Mutating a nanobody against a cytosolic protein from Borreliaceae

Target, a Borreliaceae cytosolic protein: MRQEKTSKMPFNKVVDRRLKVFWVIQKLQHNYFKNKKKYSLKNVVMMVNSILEKKGFKTVTKRTIQSDIKNFEEIGLLKTNFNPLGKNNGSFTYYIINKTLEKIANKAISKTYFIQKKKT

Starting nanobody: EVQLVESGGGLVQAGGSLRLSCAASGFTSSIDLATWYRQAPGKEREWVAAIFDNGITDYADSVKGRFTISRDNSKNTVYLQMNSLKPEDTAVYYCNVRQDDGDDDQERYWGQGTQVTVSS

A model of the two together, with the target as the first chain:
């Protein structure tokens, strides 16, 4: 995976997964704005793992995806705003996305989103 | 008792259409995620299409534009409309349903499968 023949970045499993996590967050927020469908961390986890399965990768734990989101907060890509509805009653999480960094993330997503790995 | 019953499989000529159904019974709440998989003899199970409780759908590249996943929540039934069928679509098709049981864990249920055979 490292040392492509050109100046392309080597494949990084963690970076690839994190781009999928961010893409899912964007999709869920769009659905909220368009269709008023609230979402929570459960939806992020389910959708990310569905995409991982689609692309032939093993699924990951809720804790792994929480770590990905924490990384986004640390680098300033997003902030988390929790709605106090309680998880058992359809909790809602709102992410405030940095628009400048989002543009950079979107370019990375378009370059790597189609990478396919066979499941074992 | 939770049960999933797939139906709608059969023998069809290339270019033809079939509609698969996955009827879910015994669930106490709505389906969070439904996924169709397929498995041809001697091959690994392949992810085909998914529909989430928020209406978002996703498809494997090999079926995009030809297959449509949908759901009827009043009947707890998930459908896979398969158009422009090709011999490589020949497989046993499995419905998988995931449901949040009020914990962070997700329960998964499988049907017994329905055979789809596409003759050239």
């Amino acid at each position: 995976m490292r040392q492509e023949k050109t100046s392309k970045m080597p494949f990084n499993k963690v970076v690839d997964r994190r781009l999928k996590v961010f893409w899912v967050i964007q999709k869920l927020q769009h659905n909220y704005f368009k269709n008023k469908k609230k979402y929570s961390l459960k939806n992020v986890v389910m959708m990310v793992n569905s995409i991982l399965e689609k692309k032939g990768f093993k699924t990951v734990t809720k804790r792994t995806i929480q770590s990905d989101i924490k990384n986004f907060e640390e680098i300033g890509l997003l902030k988390t705003n929790f709605n106090p509805l309680g998880k058992n009653n359809g909790s809602f999480t709102y992410y405030i996305i940095n628009k400048t960094l989002e543009k950079i993330a979107n370019k990375a997503i378009s370059k790597t989103y189609f990478i396919q790995k066979k499941k074992t | 008792e939770v049960q999933l019953v797939e139906s709608g499989g059969g023998l069809v000529q290339a270019g033809g259409s079939l509609r698969l159904s996955c009827a879910a019974s015994g669930f106490t709440s709505s389906i969070d995620l439904a996924t169709w998989y397929r498995q041809a003899p001697g091959k690994e199970r392949e992810w085909v299409a998914a529909i989430f409780d928020n209406g978002i759908t996703d498809y494997a590249d090999s079926v995009k534009g030809r297959f449509t996943i949908s759901r009827d929540n009043s009947k707890n039934t998930v459908y896979l409309q398969m158009n422009s069928l090709k011999p490589e679509d020949t497989a046993v098709y499995y419905c998988n349903v995931r449901q949040d049981d009020g914990d962070d864990d997700q329960e998964r249920y499988w049907g017994q499968g329905t055979q789809v055979t596409v003759s050239s």

The site was largely helical, with target M46, M47 and S50 bordered by polar and charged residues, many of them lysines. The nanobody's CDR2 lay across target M47 and S50, its framework residues Y37 and W47 met target E53, and its acidic CDR3 reached target K42 and K62.

All structures and changes in binding described here were computed, not measured. Residues are numbered sequentially along each chain, without an antibody numbering scheme, and belong to the nanobody unless marked as the target's. Each candidate was built from and compared with the reference, the best design up to that point.

1. F52S, D58Q and R98E replaced a ring resting on target M47 and S50, a salt bridge to target K54, and an arginine grazing target E53. The prediction: a far worse binder. No reliable binding pose emerged, perhaps because hydrophobic packing and a charge pair were removed together.

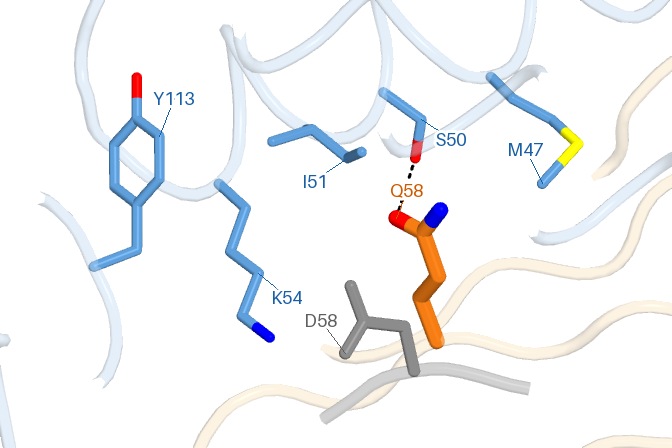
D58Q near target M47, I51 and K54, with the old side chain in gray, the new one in orange and target residues in blue. Here and below, any dashes link polar atoms that lie close in one sampled model; only those that persist from model to model count as bonds in the text.

2. N54E, I56D and R108K changed an asparagine with a backbone hydrogen bond to target N31, an isoleucine lying against target K27, N31 and M47, and an arginine brushing target E53. With these mutations, recognition was predicted to deteriorate sharply. The nanobody could not be placed with confidence. A carboxylate is costly to bury and probably suited the surface of target M47 poorly.

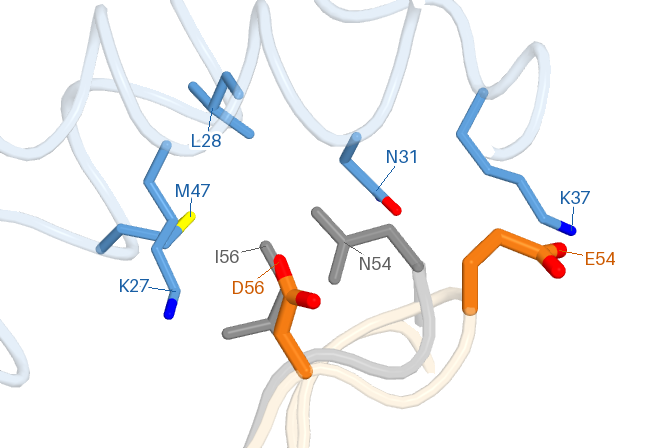
I56D and N54E, overlaid on the reference pose, near target K27, N31 and M47.

3. N54Y alone put an aromatic ring at the position bonded to target N31. Think of it as a large downgrade to predicted binding. The model found no convincing pose, suggesting that tyrosine was hard to accommodate here.

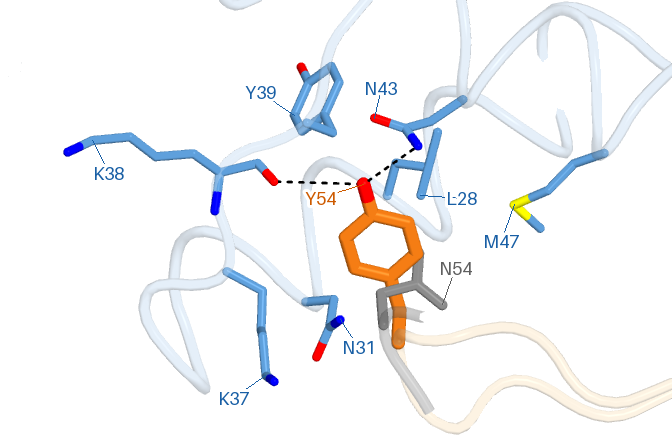
N54Y beside target N31, K37 and N43.

4. N54R, Y59W and R108Y altered two residues with backbone hydrogen bonds, to target N31 and K54 respectively, and one at the fringe of target E53. The computed result: a much weaker binder. Its placement was uncertain. Arginine may have been unwelcome near target K37 and K38, although either new ring could also have interfered.

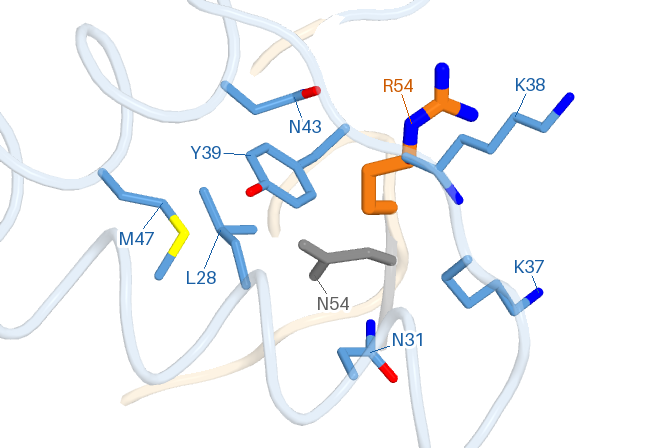
N54R near target N31, K37 and K38.

5. F52L, D58E and G102V changed the ring on target M47 and S50, the acid paired with target K54, and a CDR3 glycine with no lasting contact. Once they were made, modelled recognition fell steeply. No dependable pose remained to explain why, but keeping hydrophobicity at 52 and charge at 58 was not enough in this combination.

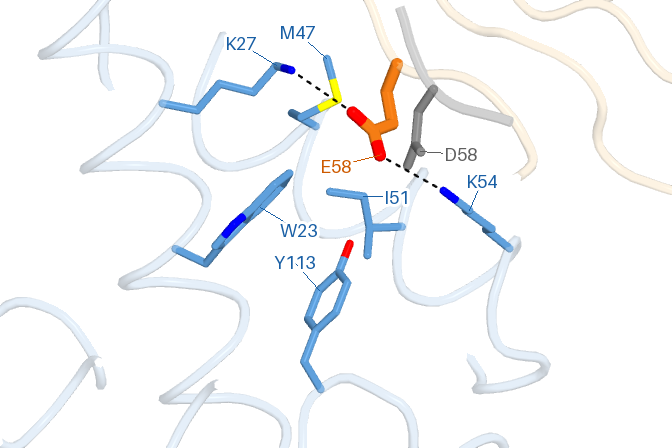
D58E near target K27, I51 and K54.

6. D58Y, R98G and G102K replaced the salt bridge to target K54, the light touch on target E53 and the same free glycine. This set amounted to a downgrade in expected binding. The nanobody adopted a different pose, with Y58 against target K70, E73, T80 and F82, while G98 and K102 found no steady partner. The new arrangement apparently offered less than the old one.

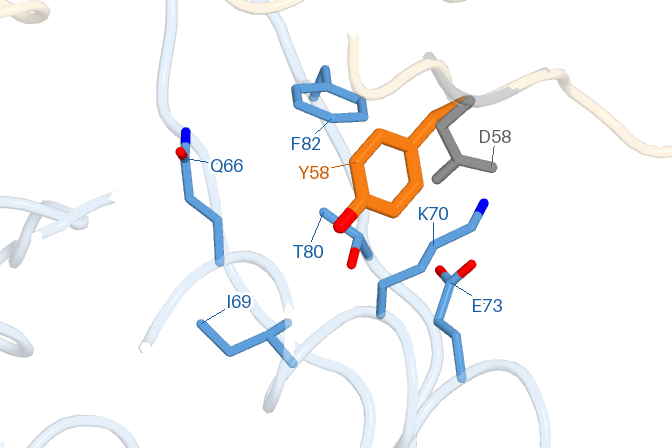
D58Y, with the reference overlaid on the candidate's pose, near target K70, E73, T80 and F82.

7. R98K exchanged the CDR3 arginine that grazed target E53 for a smaller side chain of the same charge. The prediction: a better binder. K98 itself only brushed target M46, but Y37 now packed against target E53 and D53 formed a hydrogen bond to target N43, while D100 lost its salt bridge to target K42. The benefit was probably indirect, with lysine letting nearby residues settle. This candidate became the reference.

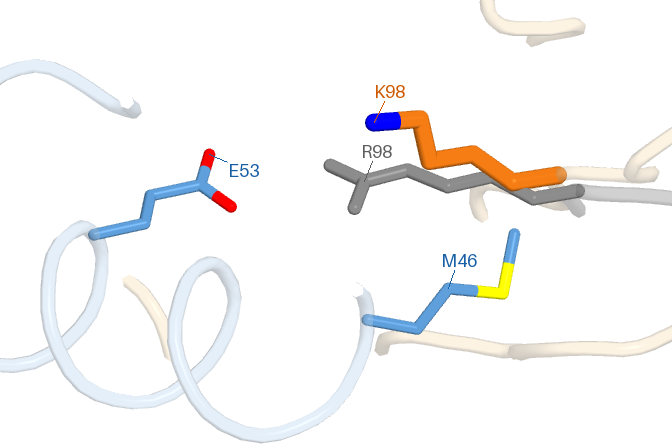
R98K with target M46 and E53.

8. F52W enlarged the ring that now covered target M46, M47 and S50. With tryptophan there, recognition was expected to deteriorate severely. No trustworthy pose was found. As a lone mutation, it suggested that this central position had little room to spare.

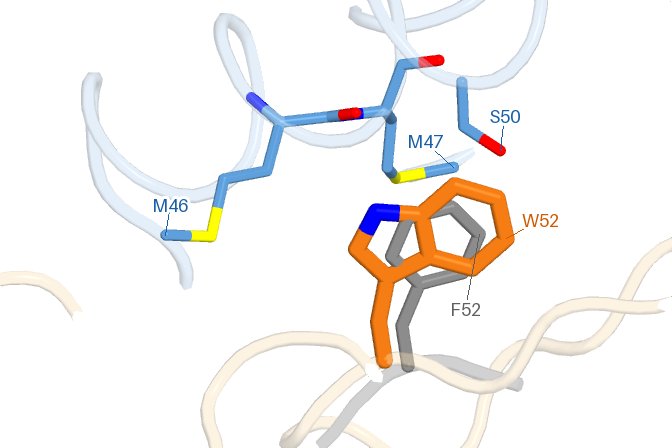
F52W beside target M46, M47 and S50.

9. D58L swapped the aspartate paired with target K54 for a similarly shaped nonpolar residue. Think of it as roughly neutral for predicted binding. L58 only skimmed target W23, S50 and I51, and I56 lost its packing on target K27. The salt bridge therefore seemed dispensable, but leucine brought no clear gain and was not kept.

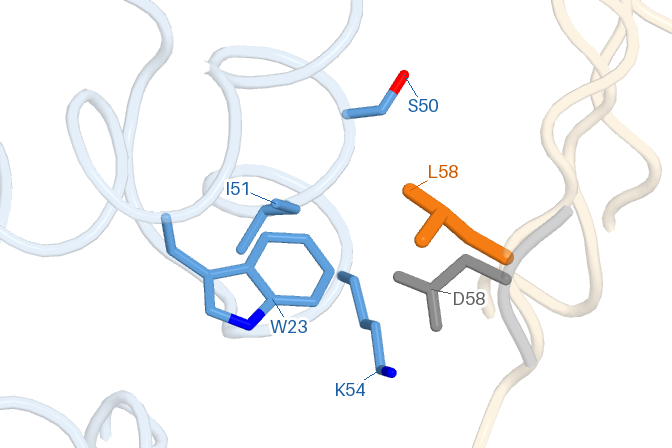
D58L near target W23, S50, I51 and K54.

10. F52I, I56R and D58E changed both hydrophobic residues on target M47, along with the partner of target K54. The modelled outcome: a far poorer binder. Its pose was unresolved. Losing the flat ring while placing a charge next to it plausibly spoiled the cover over that methionine.

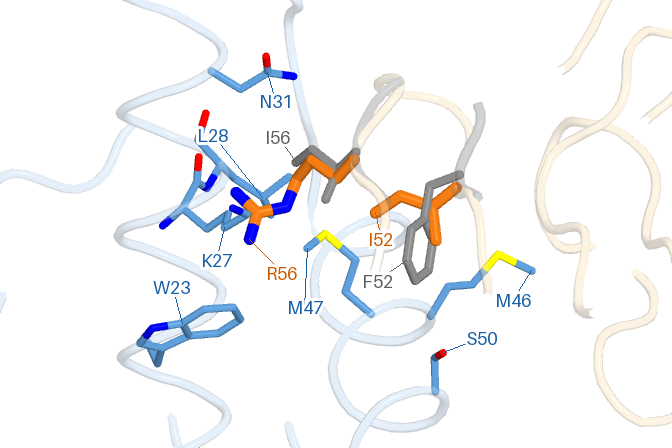
I56R and F52I, overlaid on the reference pose, near target K27, M46, M47 and S50.

11. N54Y again replaced the asparagine bonded to target N31, this time alongside K98. When it was made, computed recognition deteriorated greatly. Y54 lay against target K37 and N43, but D53 lost a salt bridge to target K42 and I56 came away from target K27. The ring seemed to gain its contacts by displacing its neighbours.

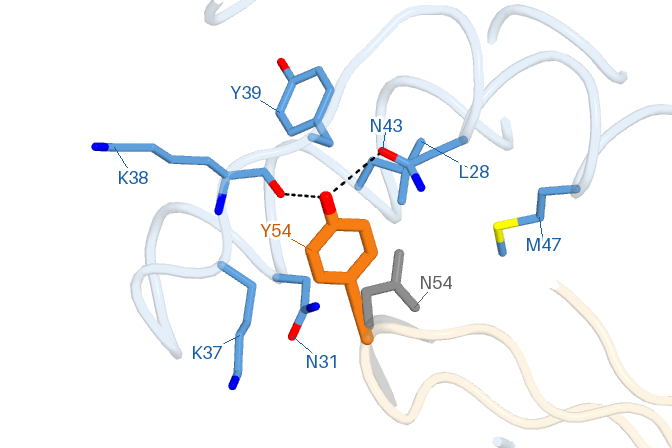
N54Y among target N31, K37, Y39 and N43.

12. N54R, D58Q and Y59E altered the residue bonded to target N31 and two that held target K54, one by a salt bridge and one by a backbone hydrogen bond. Together they were a major downgrade to predicted binding. Without a credible pose, the loss could not be traced to any one of these changes in charge.

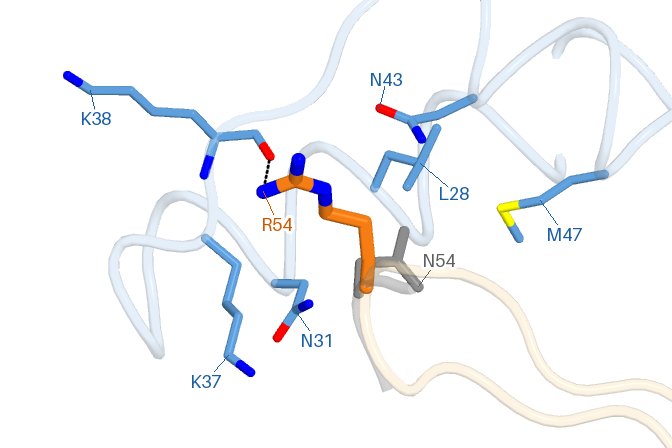
N54R near target N31, K37, K38 and N43.

13. D32R, L33R and F52L replaced a CDR1 acid that paired with target K42 and touched target M46, a leucine grazing target M46 and S50, and the central ring. The prediction: a far worse binder. R33 gained a salt bridge to target E53, but R32 sat near the like charge of target K42, and L52 did not reach target S50. Also lost were the packing of Y37 on target E53, that of I56 on target K27, and the salt bridge from D53 to target K42. Repulsion and poorer packing probably outweighed the new charge pair.

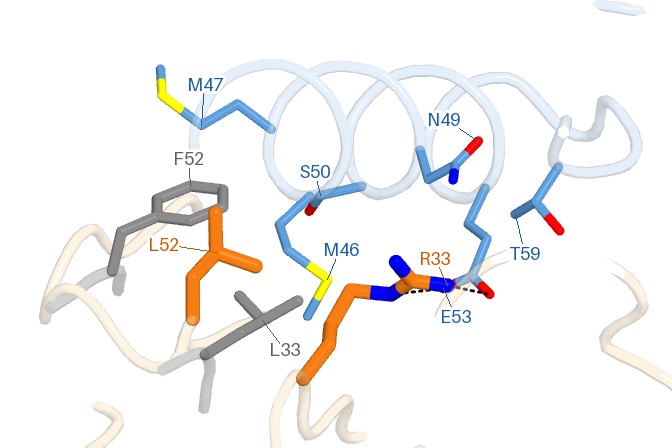
F52L and L33R with target M46, M47, S50 and E53.

14. L33Q, N54I and I56M changed the leucine near target M46 and S50, the asparagine bonded to target N31, and the isoleucine on target K27, N31 and M47. With all three made, recognition was predicted to improve. Q33 and M56 kept their predecessors' contacts. I54 retained the backbone hydrogen bond and added packing on target N43, while D32 gained packing on target K42. A closer fit may explain the gain, though no single mutation could be credited. All three entered the reference.

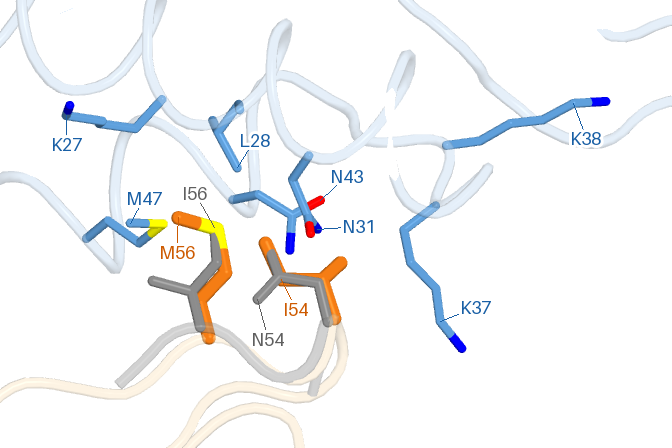
I56M and N54I near target K27, N31, N43 and M47.

15. A50Q, D53N and D103H replaced an alanine just touching target S50, an aspartate bonded to target K42 and N43, and another resting on target K62. Regard the set as a downgrade to modelled binding. Q50 formed hydrogen bonds to target S50 and K54, but N53 kept only the bond to target N43, and H103 had no steady contact. Y37 also lost its hydrogen bond to target E53, and F52 and D58 lost some packing. Removing acids beside lysines, or crowding position 50, may have been responsible.

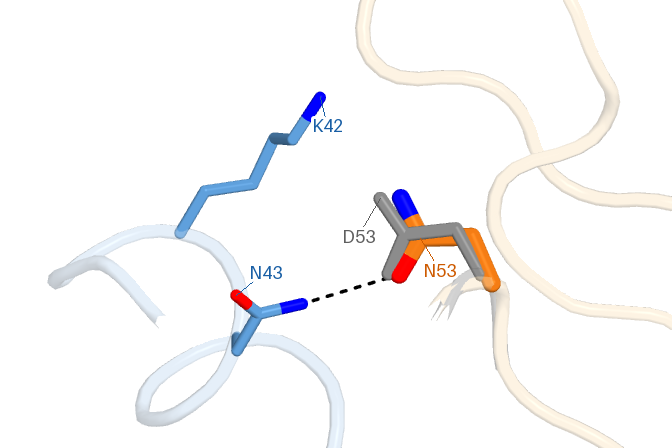
D53N with target K42 and N43.

16. M56I, D58M and D104N changed the methionine on target K27, N31 and M47, the aspartate paired with target K54, and a CDR3 aspartate by then without a stable partner. The computed result: a better binder. I56 kept the same contacts, M58 packed against target M47 and I51, and N104 met target T61. Elsewhere, Q33 formed a hydrogen bond to target S50, I54 reached target K37, and framework D61 took over the salt bridge to target K54. Extending the hydrophobic patch while keeping that lysine paired plausibly helped. This became the reference.

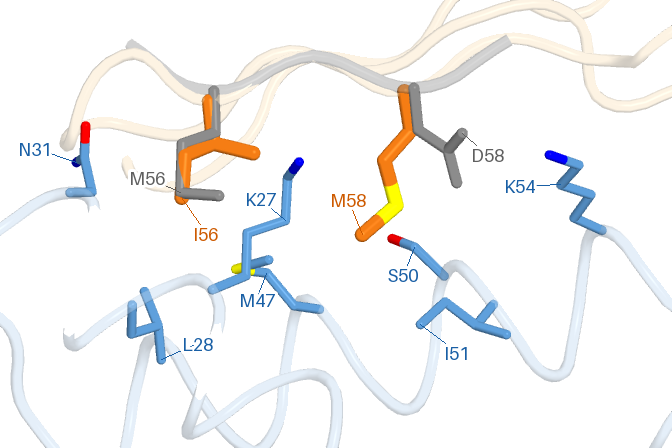
M56I and D58M near target K27, M47, I51 and K54.

17. F52Y, I56S and N104A added a hydroxyl to the ring on target M46, M47 and S50, and shortened the residues on target K27 and T61. With these in place, expected recognition dropped drastically. The complex had no well-defined pose, possibly because both 52 and 56 had become more polar over target M47.

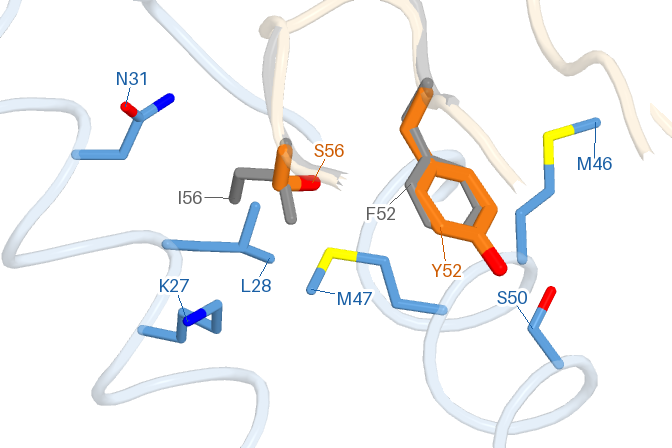
F52Y and I56S, overlaid on the reference pose, near target K27, M46, M47 and S50.

18. M58D, N104D and R108K changed the methionine on target M47 and I51, the asparagine on target T61, and an arginine without a steady contact. Think of them as about neutral for predicted binding. D58, D104 and K98 formed salt bridges to target K54, R63 and E53 respectively, while K108 stayed free. Q33 lost its bond to target S50, and D61 its pairing with target K54. Gains and losses appeared to cancel, and the reference stood.

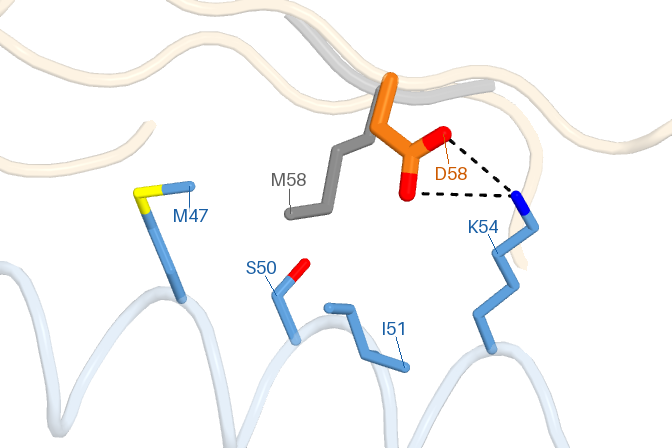
M58D near target M47, I51 and K54.

19. Q99F replaced a CDR3 glutamine that lightly touched target M46. The prediction: a worse binder. F99 made no lasting contact, I56 slipped off target K27, and D100 lost a salt bridge to target K62. The ring may have shifted the loop without adding any packing of its own.

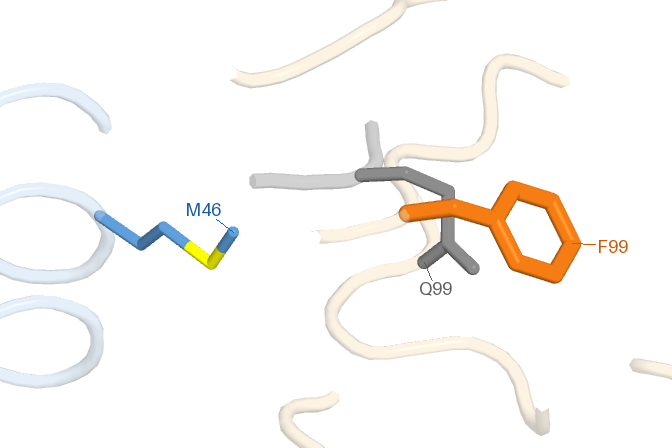
Q99F with target M46.

The best design overall was candidate 16, predicted to bind far better than the start and modelled with a confident interface. It carried L33Q, N54I, D58M, R98K and D104N, with position 56 back at isoleucine.

Final nanobody: EVQLVESGGGLVQAGGSLRLSCAASGFTSSIDQATWYRQAPGKEREWVAAIFDIGITMYADSVKGRFTISRDNSKNTVYLQMNSLKPEDTAVYYCNVKQDDGDNDQERYWGQGTQVTVSS

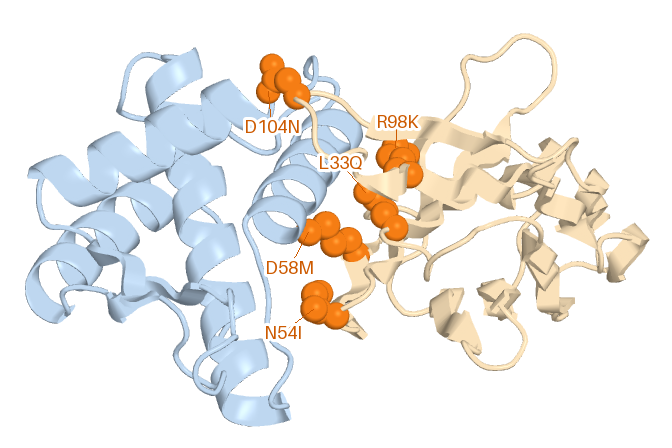
The final complex, with the target in pale blue, the nanobody in pale orange and side chains that differ from the start as orange spheres.

Against this target, the predictions favored a hydrophobic CDR2 surface over target M46, M47 and I51. That meant phenylalanine at 52, isoleucine or methionine at 56, and, in the best design, isoleucine at 54. Position 58 was more tolerant, accepting aspartate paired with target K54, leucine, or methionine with D61 supplying the salt bridge. Around this core, the favored design placed acids D32 and D53 by target K42, D100 by target K62, Q33 on target S50, and Y37 and W47 against target E53. Lysine at 98 was the only predicted improvement isolated to one mutation.

The predictions disfavored tryptophan at 52, tyrosine at 54 and phenylalanine at 99, each tried alone. On the weaker evidence of combined mutations, they also disfavored other replacements of F52, charge at 54, polar or charged residues at 56, and loss of the acids facing target K42. New contacts tended to accompany better predicted binding only when the existing core stayed in place.